The target is 2,4-dihydroxyhept-2-ene-1,7-dioic acid aldolase from Pseudomonadota.

Target sequence: MTTQTLTATSIANIRTEKARGYLIQLCKHFAHKIDATFADNKGRIAFGAGVCELNAEDENILIAQVSTANETQLTTLEDVVERHLKRFALKEELSVQWVRD

Starting nanobody (VHH) binder, with each chain numbered sequentially: EVQLVESGGGLVQAGESLRLSCAASGSLGSLYVMGWYRQPPGKQREGVAAITSMGTTFYAESVKGRFAISKANAKNTVYLQMNSLRPEDTAVYYCKVLNVGGLYWGQGTQVTVSS

A model of the two together, with the target as the first chain:
Amino acid sequence: MTTQTLTATSIANIRTEKARGYLIQLCKHFAHKIDATFADNKGRIAFGAGVCELNAEDENILIAQVSTANETQLTTLEDVVERHLKRFALKEELSVQWVRD
Amino acid sequence: EVQLVESGGGLVQAGESLRLSCAASGSLGSLYVMGWYRQPPGKQREGVAAITSMGTTFYAESVKGRFAISKANAKNTVYLQMNSLRPEDTAVYYCKVLNVGGLYWGQGTQVTVSS
């Protein structure tokens, strides 16, 4: 069965004791170039190719959701988010596993 | 495990309105995407509208301005308000949810728009 999707979306749970810190750091990193904001334990980064929404309400889990127009752009944004988080995580190795549509 | 129950389908005349509901049982978690897809007779299933847990919405161009997706957070329910219906909107409408647990589909509800 072939399904033509409206958006391509993926979600990752990232276990870390620094969930809020990475959320803030990721949003601040992109804020100088694009619309990236955070409040409390939620973040949103409006990439040109799509959107990344972040949640750190659980202090030990960073949840990232990426939504784009197609799977090629989805792969690109997943990689962008993952690479930046792993670069920020100087003293730990983050496991990022994306659950896709 | 998430289970999805659609309601609100039926037979209507062109120009009329319908409101579809999709109630999710089980835990959706803090981030998810819920939305509506449709399969017209003899065609591929296509996306109609979607809404994220944080309220970001997406629409297919063919329904933009006529359909509105919304959600009721307290009920884990997503609505699709379908206005100015046309015969080409005739399809089985499916609810879909993606969360950290996976991808879930409803069984579908028939919408038939007669001219």
């Amino acid at each position: 069965m072939t399904t033509q999707t409206l958006t391509a979306t993926s979600i990752a749970n990232i276990r870390t004791e620094k969930a809020r810190g990475y959320l803030i750091q990721l949003c601040k990193h992109f804020a100088h170039k694009i619309d990236a904001t955070f409040a409390d334990n939620k973040g949103r980064i409006a990439f040109g190719a799509g959107v990344c929404e972040l949640n750190a309400e659980d202090e030990n889990i960073l949840i990232a959701q990426v939504s784009t127009a197609n799977e090629t752009q989805l792969t690109t944004l997943e990689d962008v988010v993952e690479r930046h988080l792993k670069r920020f995580a100087l003293k730990e190795e983050l496991s990022v596993q994306w659950v896709r549509d | 495990e998430v289970q999805l129950v659609e309601s609100g389908g039926g037979l209507v005349q062109a120009g009329e309105s319908l409101r579809l509901s999709c109630a999710a049982s089980g835990s959706l978690g803090s981030l998810y995407v819920m939305g509506w897809y449709r399969q017209p007779p003899g065609k591929q299933r296509e996306g109609v509208a979607a809404i994220t847990s944080m309220g970001t919405t997406f629409y297919a161009e063919s329904v933009k301005g006529r359909f509105a997706i919304s959600k009721a957070n307290a009920k884990n329910t997503v609505y699709l308000q379908m206005n100015s219906l046309r015969p080409e909107d005739t399809a089985v409408y499916y609810c879909k949810v993606l969360n950290v647990g996976g991808l879930y589909w409803g069984q579908g509800t028939q919408v038939t728009v007669s001219s």

Every structure, gain, loss and tie here is computed rather than measured.

Problem: Where does the binder mutant p.Met54Leu land relative to the baseline, the best design so far?

Solution: Below it in predicted binding, so the starting design remains the baseline. Met54, in CDR2, rests against target Lys42 and Glu53. The mutant cannot be placed reliably on the target, so its contacts offer no explanation.

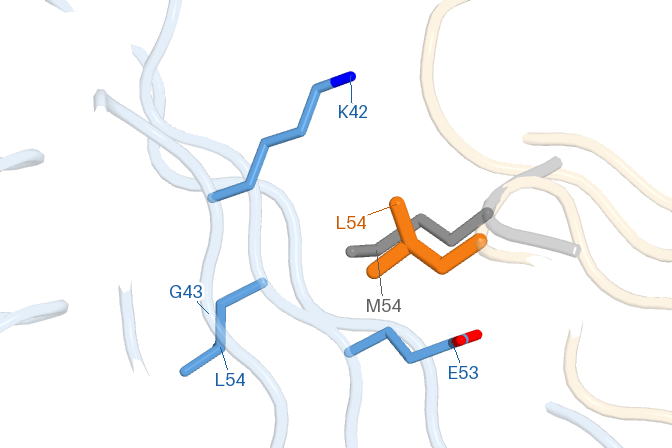
The p.Met54Leu change, with the old side chain gray, the new one orange, and target Lys42, Gly43, Glu53 and Leu54 blue. Only one of the repeated predictions is pictured each time, with dashes for its possible hydrogen bonds; only those that persist from model to model count as bonds in the text.

Problem: Would dropping p.Tyr32Phe from the panel mean missing a better predicted binder?

Solution: No, it is predicted to bind about the same, and the baseline stays. This CDR1 residue hydrogen-bonds to target Gln65 through its backbone with either ring, which may be why the hydroxyl is dispensable. Binder Gln44 gains a hydrogen bond to target Gln4, without evident benefit.

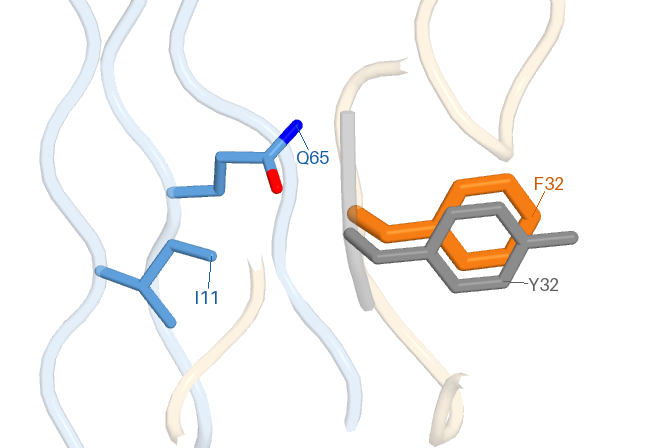
The p.Tyr32Phe change beside target Ile11 and Gln65.

Problem: Does p.Leu31Arg tend to improve or spoil predicted binding?

Solution: It tends to spoil it, so leucine stays. Leu31, in CDR1, nestles against Asn55, Ile63 and Ala64 on the target's strands. A long, charged side chain probably suits this partly nonpolar patch poorly, although the mutant's placement is uncertain.

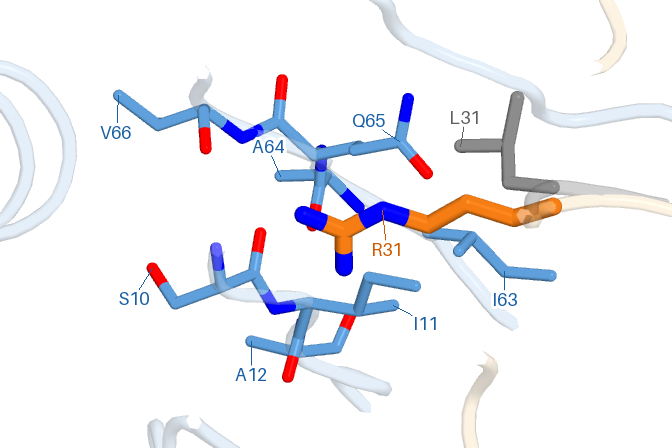
The p.Leu31Arg mutant overlaid on the baseline pose, near target Ile11, Ile63, Ala64 and Gln65.

Problem: Where does p.Val33Asn land relative to the baseline?

Solution: On par in the predictions, and the change is not kept. Val33, in CDR1, touches target Thr9. Asparagine is similar in size but polar, and without a dependable model of the complex, the reason it is tolerated is unclear.

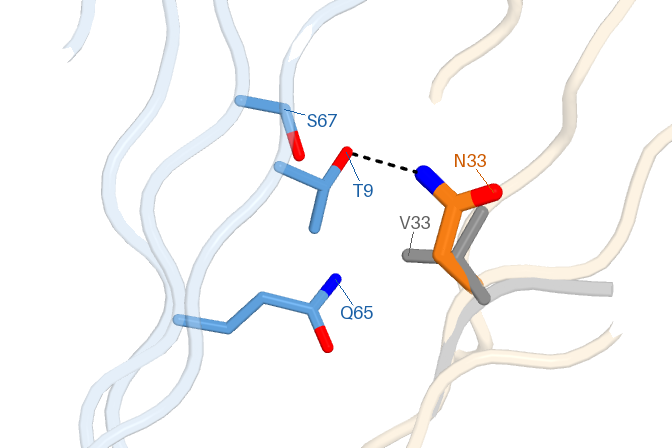
The p.Val33Asn change with target Thr9, Gln65 and Ser67.

Problem: If we leave out p.Met54Phe, do we miss a better predicted binder?

Solution: No, leave it out; computed binding declines. A rigid ring replaces the flexible methionine that lies against target Lys42 and Glu53. Since leucine also falls short, this baseline may favor an unbranched chain here, but neither mutant gives a trustworthy structure.

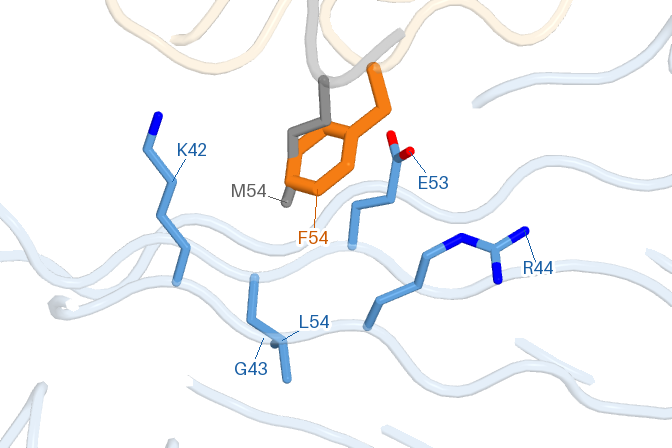
The p.Met54Phe change near target Lys42, Arg44 and Glu53.

Problem: Is p.Thr52Ser expected to improve or spoil binding?

Solution: It seems to do neither, so threonine stays. In CDR2, Thr52 both hydrogen-bonds to target Glu53 and leans against it. Serine loses the packing but keeps the bond, suggesting that the hydroxyl matters more than the methyl group. Binder Gln44 also picks up contact with target Met1.

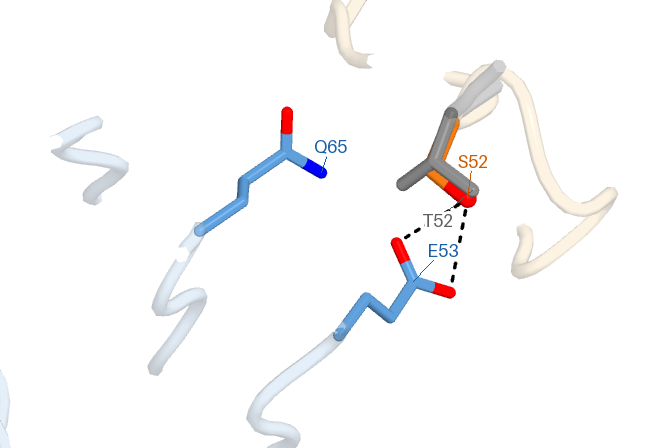
The p.Thr52Ser change beside target Glu53 and Gln65.

Problem: Where does the p.Leu103Ala mutant stand against the baseline?

Solution: Above it in predicted binding, and it becomes the new baseline. This CDR3 position only grazes target Asp101 with either side chain, and binder Leu98 loses contact with target Arg100. The contacts do not explain the gain.

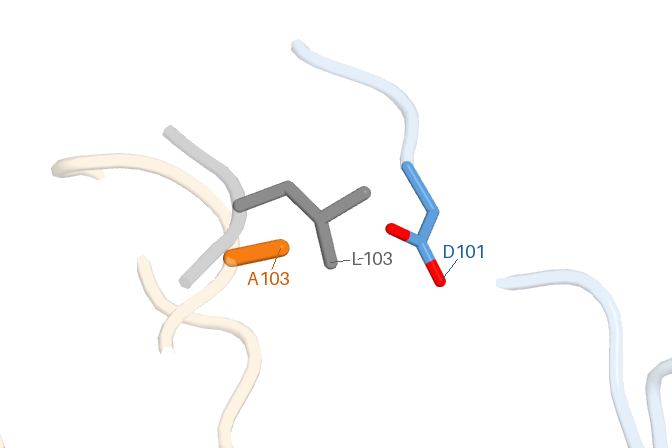
The p.Leu103Ala change with target Asp101.

Problem: Would dropping p.Ser53Met mean passing over a better predicted binder?

Solution: No, modelled binding is about the same, and serine stays. Ser53, in CDR2, scarcely reaches target Glu53, whereas methionine settles against it. Meanwhile, binder Leu31 loses contact with target Ala64 and Gln65, and binder Tyr32 loses its backbone hydrogen bond to Gln65. The gain in one loop may offset the losses in the other.

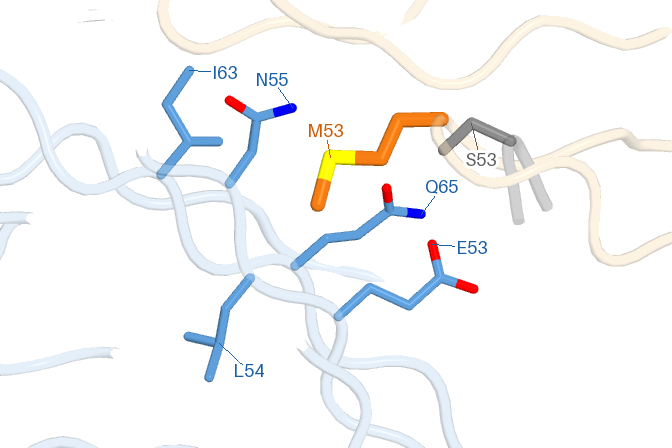
The p.Ser53Met change near target Glu53, Asn55 and Gln65.

Problem: Does p.Leu98Phe tend to help or harm predicted binding?

Solution: It helps greatly, and joins Ala103 in the baseline. Leu98, in CDR3, touches target Thr9 and Asp101. Phenylalanine keeps those contacts and extends to Ser10, Ile11 and Arg100, although binder Gln44 no longer packs against target Gln4. The broad ring plausibly fills the space between the target's strand and its terminal loop better than leucine does.

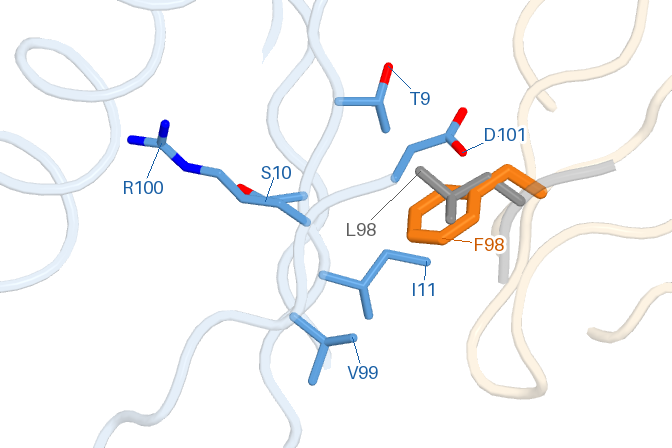
The p.Leu98Phe change among target Thr9, Ser10, Ile11, Arg100 and Asp101.

Problem: Where does p.Leu31Gly land relative to this baseline?

Solution: Far below it in predicted binding, so leucine stays. Binder Leu31 now lies against target Glu53, Leu54, Asn55, Ile63, Ala64 and Gln65. Glycine has no side chain to cover that surface and may also loosen CDR1, though no reliable pose is available to confirm either effect.

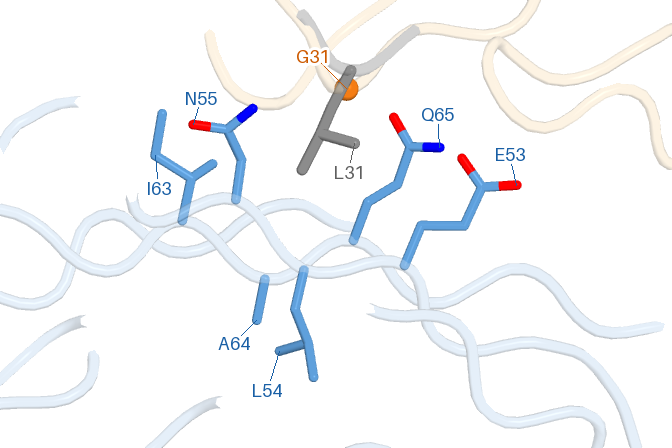
The p.Leu31Gly mutant overlaid on the baseline pose, with target Glu53 to Asn55 and Ile63 to Gln65.

Problem: On the present baseline, would skipping p.Met54Leu mean missing a better predicted binder?

Solution: No, it is expected to bind about the same, and methionine stays. Leucine keeps the packing against target Arg44 and Glu53 and the backbone hydrogen bond to Glu53. It loses target Gly43, while binder Thr52 gains packing against Glu53. The same change is unfavorable in the starting design, so its effect appears to depend on the rest of the binder.

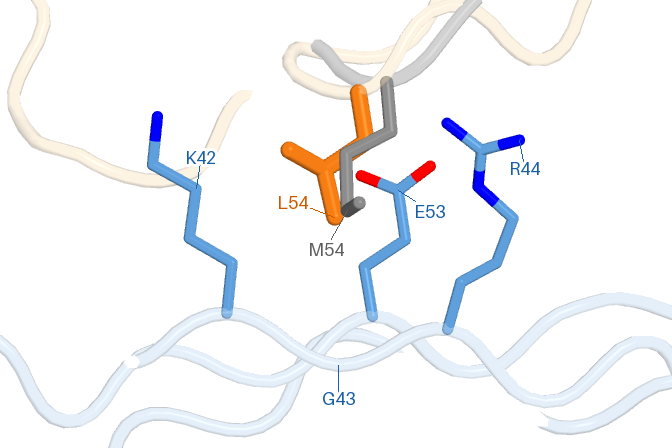
The p.Met54Leu change beside target Gly43, Arg44 and Glu53.

Problem: With Phe98 in place, does p.Ser53Met improve or spoil modelled binding?

Solution: It tends to spoil it, and is set aside. In this baseline, Ser53 hydrogen-bonds to target Glu53. Methionine gives up that bond and, along with binder Met54, contacts target Lys42, while binder Val33 loses target Thr9. Having a hydrogen bond to lose may explain why a previously neutral change now carries a cost.

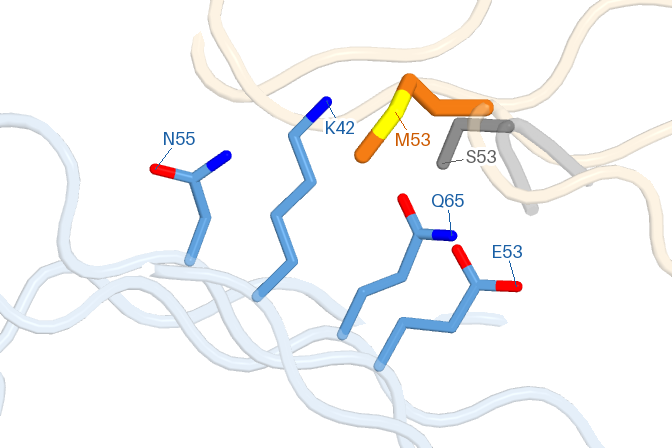
The p.Ser53Met change with target Lys42, Glu53, Asn55 and Gln65.

Problem: Where does the p.Val33Ile mutant land against the baseline?

Solution: Above it in the predictions, so Ile33 is carried forward with Phe98 and Ala103. Isoleucine retains valine's contact with target Thr9 and also reaches Thr7. Its extra carbon probably extends the packing while preserving a compact, branched shape.

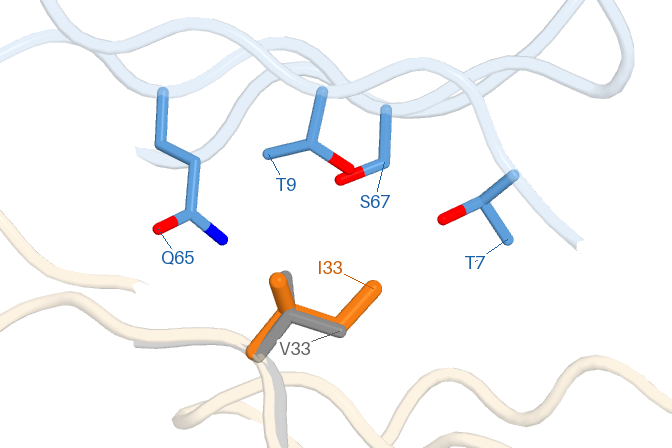
The p.Val33Ile change near target Thr7, Thr9, Gln65 and Ser67.

Problem: If p.Thr56Gly leaves the panel, is a better predicted binder lost?

Solution: No, computed binding is about level, and threonine stays. Thr56, in CDR2, hydrogen-bonds to target Arg44 and touches Val51, whereas glycine only brushes Arg44 and Glu53. The threonine contacts seem to add little overall, perhaps because water can satisfy the same polar groups.

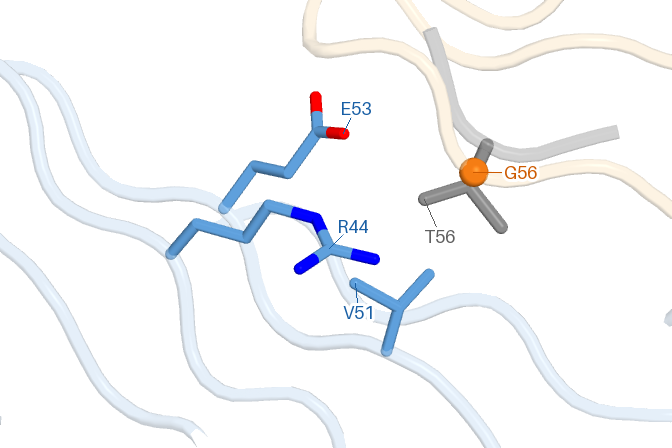
The p.Thr56Gly change beside target Arg44, Val51 and Glu53.

Problem: Is p.Leu31Arg expected to strengthen or weaken binding on the current baseline?

Solution: It is predicted to weaken it sharply, and leucine is retained. Leu31 still covers target Glu53 to Asn55 and Ile63 to Gln65, and the arginine mutant again has no convincing placement. Taken with the glycine result, this suggests that the site needs nonpolar bulk of about leucine's size.

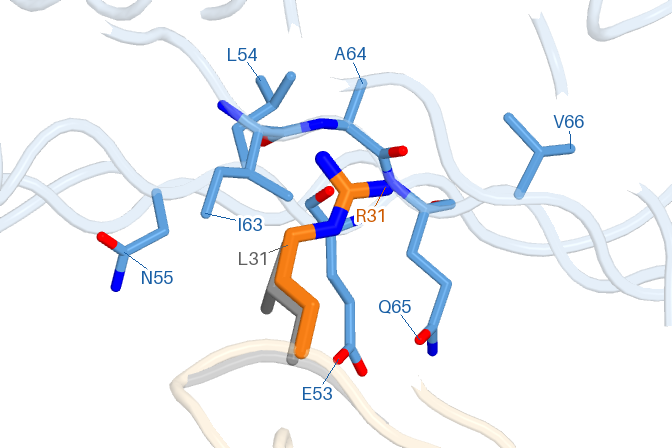
The p.Leu31Arg mutant overlaid on the baseline pose, with target Glu53 to Asn55 and Ile63 to Val66.

Problem: Where does p.Thr52Lys stand relative to the baseline?

Solution: Below it in predicted binding, so threonine stays. Lysine trades the hydrogen bond to target Glu53 for one to Ser67, and lies along Val51, Glu53, Gln65 and Ser67. However, binder Tyr32 loses its backbone bond to target Gln65, and binder Ile33 loses target Thr7 and Thr9. Although its charge complements glutamate, the long chain may displace CDR1 in a way that serine does not.

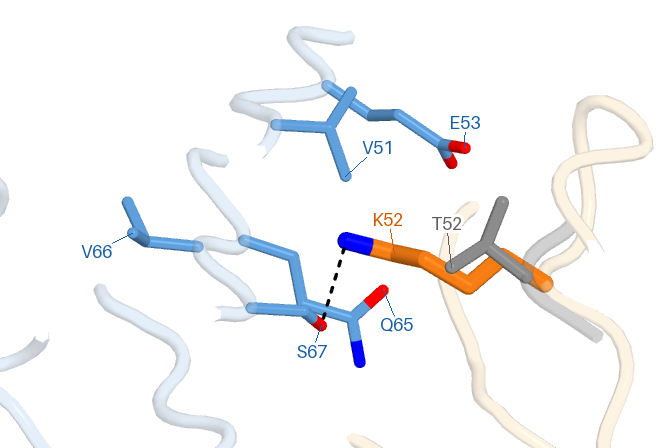
The p.Thr52Lys change among target Val51, Glu53, Gln65 and Ser67.

Problem: Would discarding p.Phe98Pro mean missing a better predicted binder?

Solution: No, discard it; modelled binding falls steeply. Proline keeps contact with target Asp101 but loses Thr9, Ser10, Ile11 and Arg100. Binder Val100 also shifts from target Ile11 to target Val99. Removing the aromatic surface is the likely cause, and proline's constrained backbone may distort CDR3 as well.

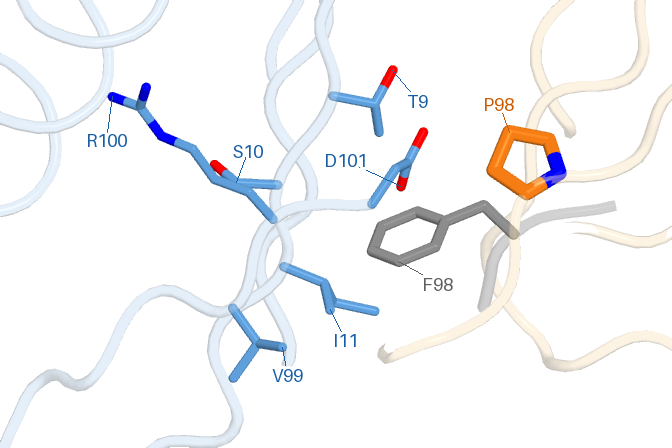
The p.Phe98Pro change with target Thr9 to Ile11 and Val99 to Asp101.

Problem: Does p.Ile33Tyr tend to improve or spoil predicted binding?

Solution: It spoils it badly, and isoleucine stays. Tyrosine keeps target Thr9, loses Thr7, and reaches Asp101 with packing and a hydrogen bond. In CDR2, Thr56 gains a hydrogen bond to target Glu53, but Ser53 loses its own, and Met54 comes away from target Gly43 and Arg44. The ring seems too large to fit without disturbing the neighboring loop.

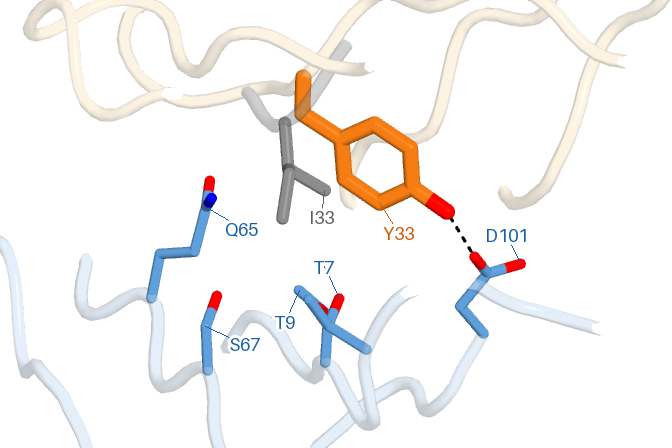
The p.Ile33Tyr change near target Thr7, Thr9 and Asp101.

The best design overall combines p.Val33Ile, p.Leu98Phe and p.Leu103Ala. It is predicted to bind far better than the starting design, and its interface is modelled with confidence.

Final sequence: EVQLVESGGGLVQAGESLRLSCAASGSLGSLYIMGWYRQPPGKQREGVAAITSMGTTFYAESVKGRFAISKANAKNTVYLQMNSLRPEDTAVYYCKVFNVGGAYWGQGTQVTVSS

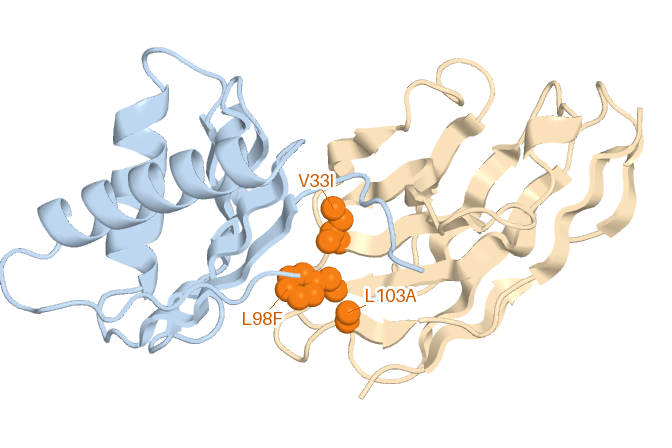
The final complex, with the target pale blue, the binder pale orange, and the changed side chains Ile33, Phe98 and Ala103 as orange spheres.

Against this target, the predictions favor well-fitted nonpolar side chains on the strands. Binder position 31 suits leucine, lying over target Glu53 to Asn55 and Ile63 to Gln65. Position 98 does best with phenylalanine, spanning target Thr9 to Ile11, Arg100 and Asp101, and position 33 with isoleucine, against target Thr7 and Thr9. Alanine is preferred to leucine at position 103, for reasons the contacts leave open.

Around target Glu53, the models favor small hydroxyl-bearing residues at binder positions 52 and 53, and neither replacement tried surpasses Met54. The final model also retains backbone hydrogen bonds from binder Tyr32 to target Gln65 and from framework Arg45 and Gly47 to target Gln4, plus a salt bridge between binder Lys96 and target Asp101, though no mutant isolates their value.

The predictions argue against arginine or glycine at binder position 31, proline at 98, tyrosine at 33, phenylalanine at 54, and long side chains at 52 or 53. Added bulk appears to pay only where it extends the packing without pulling CDR1 or CDR2 away from the target.